Reshaping a minibinder against CipC

The target is CipC protein, or possibly one domain of it: MTHKHHQEASEHHAQVYAEDAKPHESTWTHELLGGAAAFEAMKLYEDKKNPGDSHALAKEILAGIAGTQIDKLFETKGLDFLDKEKAKHEAKQKAYAIYDEQHPGAI

The starting binder, an 82-residue helical miniprotein: MSLKERIKKAVKASIKMLGIDPKELKKEISKAAGGDEKNEMIFYAFYLIARLFHKAEERGYLTKRDEKQIKKLKKIVFELQN

This is the structural model for those sequences.
Amino acid sequence: MTHKHHQEASEHHAQVYAEDAKPHESTWTHELLGGAAAFEAMKLYEDKKNPGDSHALAKEILAGIAGTQIDKLFETKGLDFLDKEKAKHEAKQKAYAIYDEQHPGAI
Amino acid sequence: MSLKERIKKAVKASIKMLGIDPKELKKEISKAAGGDEKNEMIFYAFYLIARLFHKAEERGYLTKRDEKQIKKLKKIVFELQN
């Protein structure tokens, strides 16, 4: 169906942002963190944005939010077994994918 | 210095570092935020953080100036949200 990326990110977000979530080397991957941070970035942006904004501007703002969320996760969750820059890349790409999925004419 | 003045200074410095047209950016940010001053400041900060990282990515490394500026912008976002 439509919104595959949004649904995946929602599931990743629920796992990572659960109140008592604990990192685990076998299950916490760059993709999991990327999806979680991307979903959080979409929530933050959609909550504050006005309709009719520029798609190019929106994507840059989302990239900034997603990267910042990854920074926060690494600072608070003890993710030494992961590469922070890889996680930021995954978060950015996933946020773009979710955005494009919701705005199919913007590509 | 007030939070608002600190934000204006940090935004101006970042715009200069990136060579962005400040009038066009202000127009786009104001439209996206619907004129809400707090959301404008938040959007400016996140936009500029992303642009600084993207420029560093093209360059192949973060400069100390980039890191310092990104840190300032991140602190501003934290303060706006608390």

Binder helix 3 lies along a helical stretch of the target that presents L57, I61, A63, G64, I65 and T68, a largely nonpolar surface with the acidic E60 beside it. Around it are the target's charged K48, D71, K88 and K92, and a loop from K49 to S54 that meets binder helix 2. Every structure and every effect on binding here comes from a prediction model, so each is an informed guess and none is a measurement. Each step makes replacements in the working design, the best binder so far, and is compared with it.

Step 1. E28K/A32M/K74L is predicted to bind far worse. In binder helix 2, E28 only grazes target S54 and L57, and A32 shares a main-chain hydrogen bond with target N50. K74, in helix 4, forms a salt bridge with target D71, which leucine cannot do. The model finds no reliable placement for the variant. The lost charge pair may matter, but the replacements cannot be judged separately. The starting sequence remains the working design.

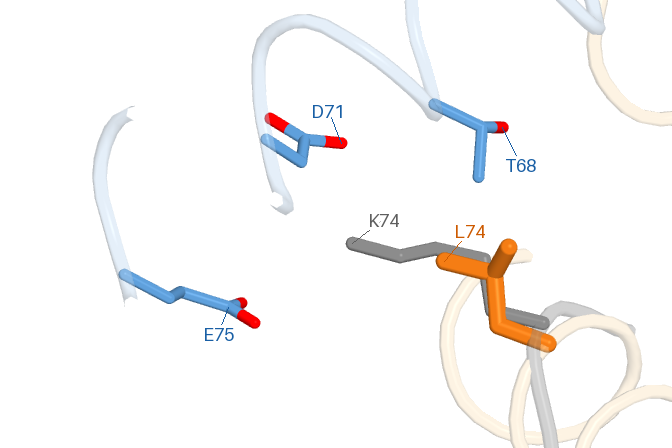
K74L, laid onto the earlier pose near target T68, D71 and E75, with the old side chain gray, the new one orange and target residues blue. Only one of the repeated predictions is pictured each time, with dashes for its possible hydrogen bonds; some don't hold up in repeat predictions, and the text doesn't count them.

Step 2. With E28S/I29R/H54W, predicted affinity falls sharply. Binder I29, next to the peripheral E28 in helix 2, rests against target L57, and H54 in helix 3 hydrogen bonds to target E60. The variant has no dependable pose and is dropped. A charge against leucine, or a bulky indole in a polar spot, could each be responsible.

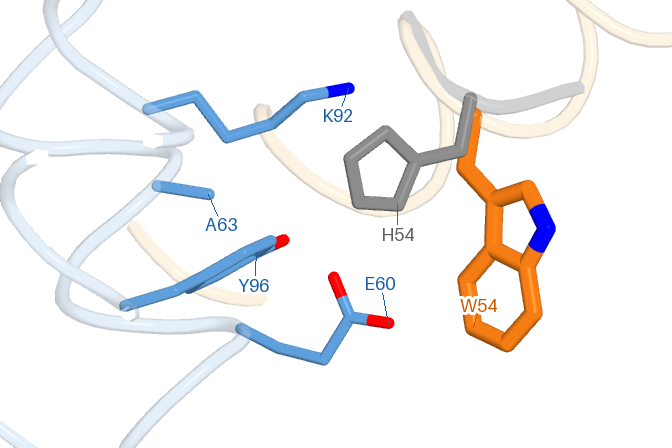
H54W, laid onto the earlier pose, with target E60, A63, K92 and Y96.

Step 3. L25M is predicted to be very harmful. This helix 2 leucine only brushes target L57, yet with methionine the model cannot settle on a complex. The contacts do not explain so large an effect; perhaps the starting pose is easily upset. L25 stays.

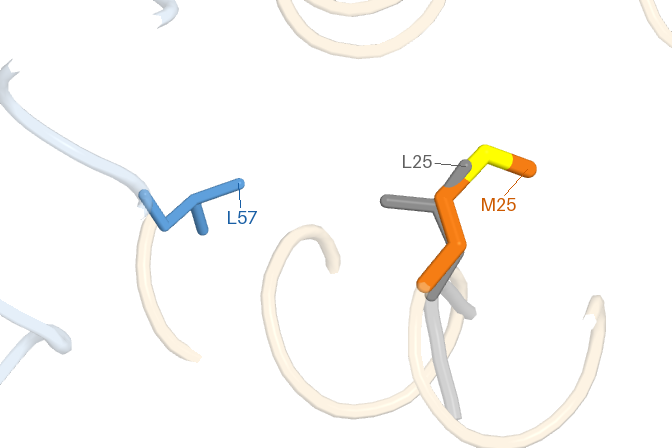
L25M, laid onto the earlier pose beside target L57.

Step 4. E57R makes the binder much less likely to bind, by the model. Binder E57, in helix 3, forms a salt bridge with target K92, and the variant has no trustworthy pose. Since this is the only change, a reasonable inference is that attraction to the lysine has turned into repulsion. The glutamate is retained.

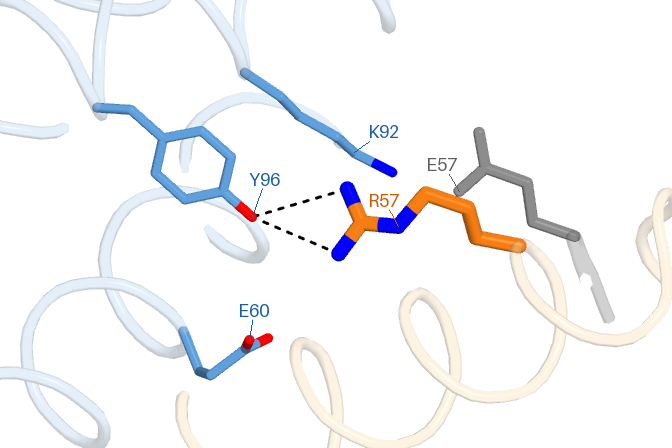
E57R with target E60, K92 and Y96.

Step 5. For K31F, predicted affinity drops steeply. Binder K31, in helix 2, hydrogen bonds through its backbone to target N50. Phenylalanine has the same backbone, so that contact does not explain why the predicted complex becomes uncertain. A rigid, nonpolar ring may simply suit this polar loop poorly. The working design is unchanged.

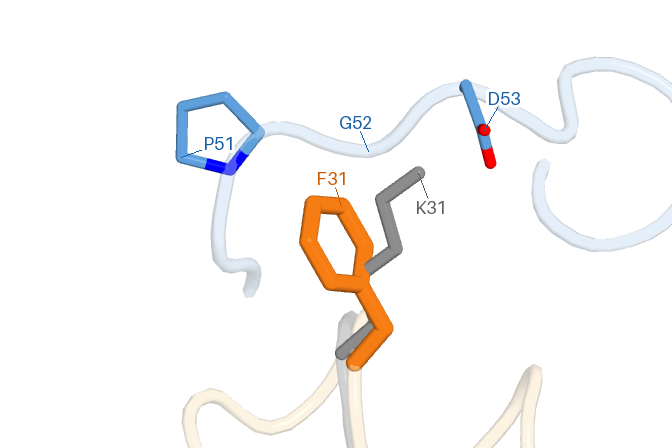
K31F beside target P51, G52 and D53.

Step 6. E28Y/F53Y/H54F is predicted to bind much worse. Binder E28 and the helix 3 residue F53 are both marginal, the latter just reaching target K88. Phenylalanine at 54, however, cannot supply the histidine's hydrogen bond to target E60. That is a plausible cost, though not an isolated one, and no convincing complex emerges. None of these is kept.

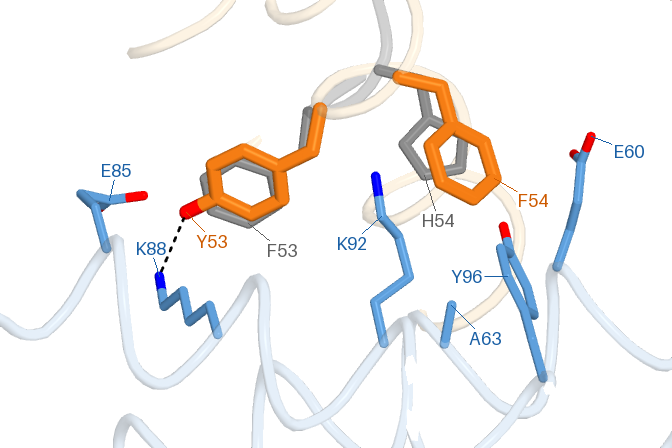
H54F and F53Y with target E60, E85, K88 and K92.

Step 7. R51H is predicted to be strongly harmful. Binder R51, in helix 3, lies against target E60, and with histidine the model loses track of the pose. Histidine is shorter and mostly neutral, so it probably complements the acidic surface less well, although the arginine shows no salt bridge. R51 stays.

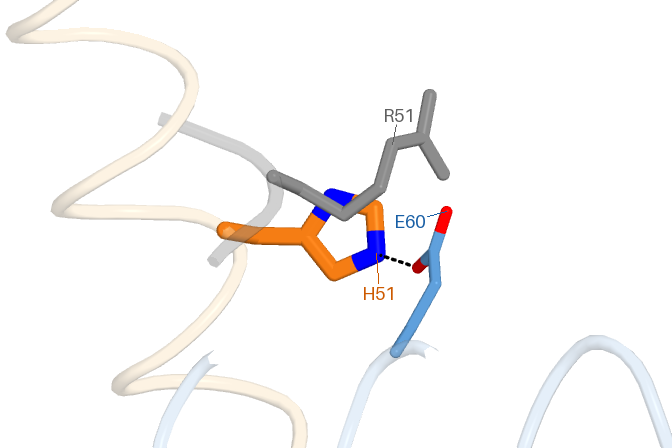
R51H next to target E60.

Step 8. F46Y is predicted to bind far better. Binder F46, in the middle of helix 3, covers target I61, G64, I65 and T68. Tyrosine keeps to G64, I65 and T68 while easing off I61, and binder K31 now touches target G52. Glycine leaves a hollow on a helix that a flat ring can fill, and the hydroxyl may suit the patch's more polar edge. No new hydrogen bond appears for it, so the size of the gain is not fully explained. The F46Y variant becomes the working design.

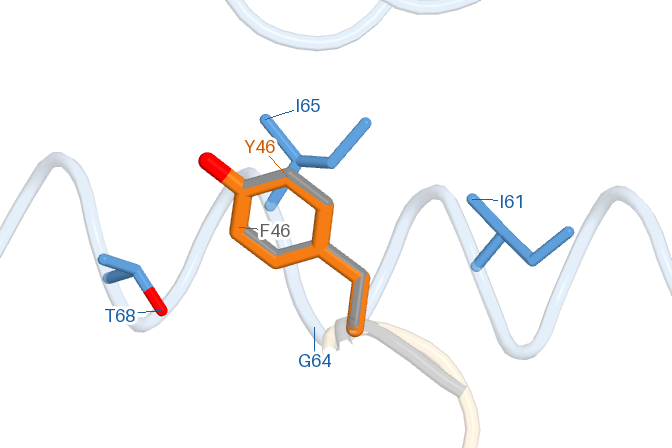
F46Y over target I61, G64, I65 and T68.

Step 9. I29L/A33I/A50I is far less likely to bind, by the model. In binder helix 2, I29 meets target L57 and A33 lightly touches target K48 and N50. A50, in helix 3, sits close against target E60 and A63. The variant cannot be placed with confidence, perhaps because branched isoleucines crowd spaces that fit alanine. It is set aside.

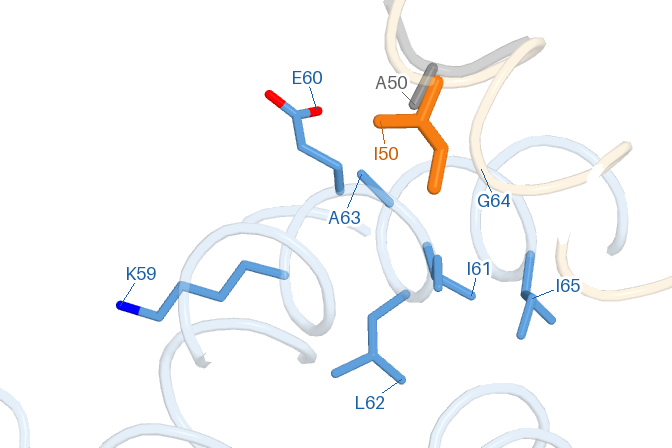
A50I, laid onto the earlier pose, facing target E60, A63 and G64.

Step 10. With I7L/F53R/H54N, predicted affinity rises. Binder position 7, in helix 1, has no consistent target contact before or after. R53 replaces a marginal phenylalanine contact with a salt bridge to target E85, though it also comes near the like-charged target K88. N54 keeps the hydrogen bond to target E60 and adds one to target K92, as suits an amide that both donates and accepts. Binder Y46 also regains target I61. The new polar contacts are the likeliest cause, but their shares are unknown. All three replacements enter the working design.

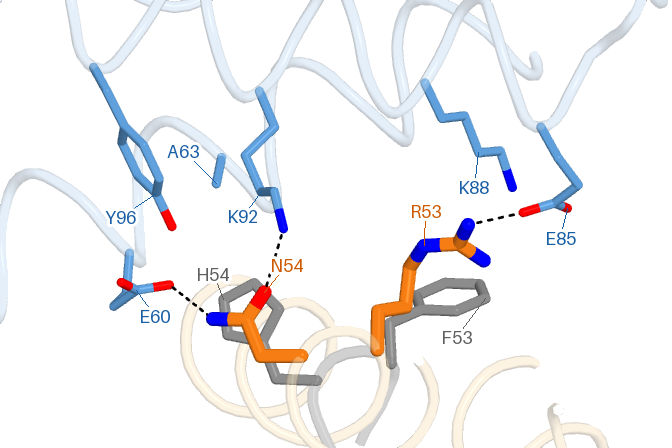
H54N and F53R with target E60, E85, K88 and K92.

Step 11. K31Q/A32E/N54V is predicted to be severely harmful. In the working design, binder K31 hydrogen bonds to the backbone of target G52, A32 pairs with the backbone of target N50, and N54 links target E60 and K92. Valine cannot make that link, and glutamate adds bulk and charge where the backbones meet. Either might explain why no credible pose remains. The working design stands.

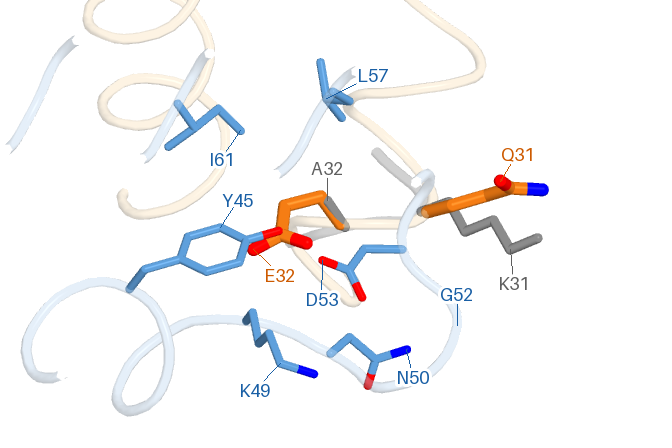
A32E and K31Q, laid onto the earlier pose, near target K49, N50, G52 and D53.

Step 12. I29L/K31R/Y46W is predicted to be harmless, with about the same outcome as the working design. Binder L29 still meets target L57, while R31 gives up target G52 for a backbone hydrogen bond to target N50. W46 covers target I61, G64 and I65 and trades T68 for K48, which binder I42 no longer touches. Binder R51 picks up target E60, and binder Q81 hydrogen bonds to target K72. The patch seems to have room for a larger ring, and leucine at 29 now looks an unlikely sole cause of step 9's result. With no gain, nothing is carried forward.

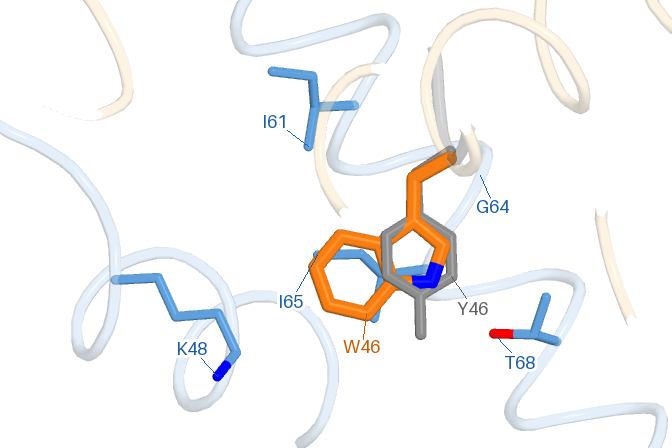
Y46W with target K48, I61, G64, I65 and T68.

Step 13. F43A is predicted to bind far worse. Binder F43, in helix 3, nestles among target Y45, K48, K49 and I61, whereas alanine scarcely reaches I61. The hydrogen bonds from binder K31 and N39 to the target backbone disappear, and binder A32's main-chain pairing with target N50 gives way to a different bond to that residue. Binder R53 now leans on target K88, evidently little compensation. The ring appears both to fill a pocket and to hold the neighboring loop contacts in register. F43 stays.

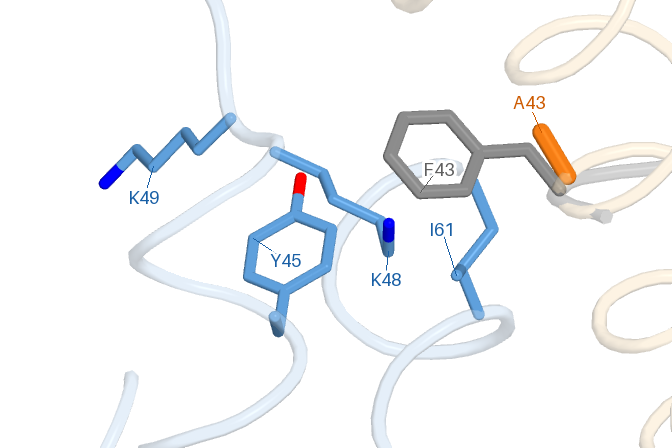
F43A among target Y45, K48, K49 and I61.

Step 14. I42Y/Y46I/R53N lowers predicted affinity. In binder helix 3, Y42 keeps the isoleucine's contact with target K48 and adds target I65, and I46 touches the same residues as tyrosine did. N53, however, loses the salt bridge to target E85 and finds no stable partner. Binder I49 and F78 gain target T68 and binder K74 lies closer against target D71, but binder A50 leaves target E60 and A63, and binder K31 loses its bond to target G52. The lost charge pair and a shifted fit may both contribute. The variant is dropped.

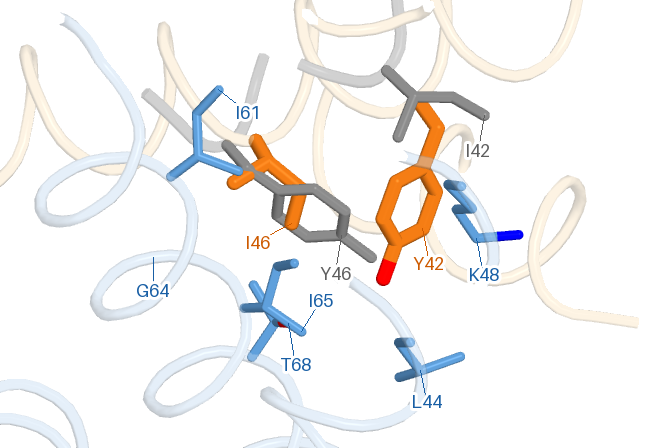
Y46I and I42Y with target K48, I61, G64, I65 and T68.

Step 15. Y46A is predicted to bind worse. Alanine still touches target I61 and G64 but leaves I65 and T68, and binder K31 again loses its bond to target G52. Binder Y47, K74 and F78 make new contacts with target I61, D71 and T68 respectively, which may explain why the penalty is milder than for F43A. Covering the whole patch seems to help, and Y46 is kept.

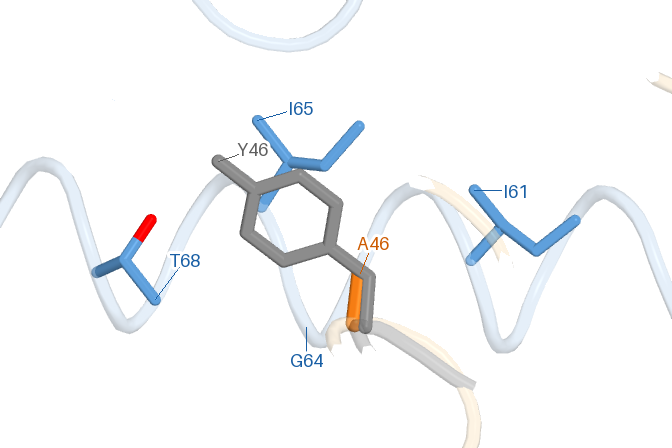
Y46A over target I61, G64, I65 and T68.

Step 16. L25A/Y46R/A50E is much less likely to bind, by the model, which offers no firm pose. Binder A25 shortens a side chain that skims target L57. R46 would put a charge on the largely nonpolar patch around target G64, and E50 would press an acid against target E60. Both look unfavorable, though neither is tested alone. The working design is unchanged.

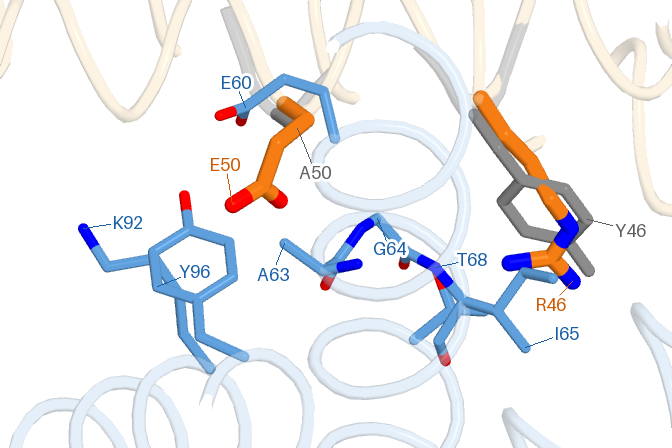
Y46R and A50E, laid onto the earlier pose, with target E60, A63, G64, I65 and T68.

The best design overall comes from step 10 and carries I7L/F46Y/F53R/H54N. It is predicted to bind far better than the start, with a confidently modelled interface.

Its sequence is: MSLKERLKKAVKASIKMLGIDPKELKKEISKAAGGDEKNEMIFYAYYLIARLRNKAEERGYLTKRDEKQIKKLKKIVFELQN

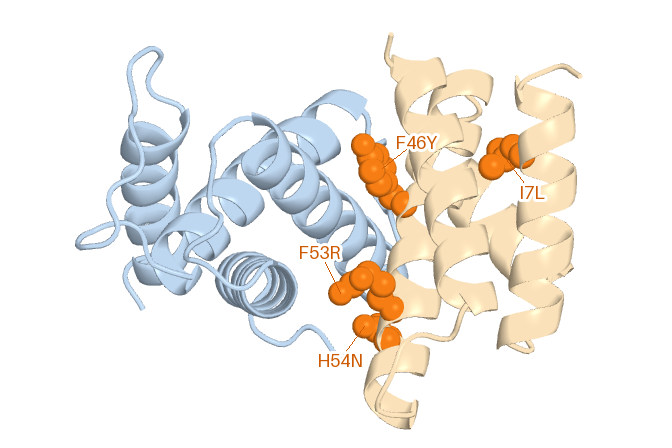
The whole final complex, with the target pale blue, the binder pale orange and the side chains that differ from the start as orange spheres.

The predictions favor a binder whose helix 3 presents an aromatic core. F43 fills the pocket formed by target Y45, K48, K49 and I61. Position 46 covers the patch around target G64, where tyrosine does much better than phenylalanine and tryptophan appears tolerated. Alanine is costly at either position. Binder I29 and Y47 supply nonpolar contact with target L57, and small residues at binder 32 and 50 seem the safer choice, though larger ones are tried only in combinations.

Around that core, the model favors matched polar partners: binder E57 for target K92, R51 near target E60, N54 between target E60 and K92, R53 for target E85 and K74 for target D71. The evidence is most direct for E57 and R51, and comes from combined replacements for the rest. Beside the target loop, it favors lysine at binder 31, with arginine apparently tolerated. The predictions argue against reversing the charge at binder 57, a phenylalanine at 31 and methionine at 25, and more tentatively against charges at 29, 46 or 50 and nonpolar side chains at 54.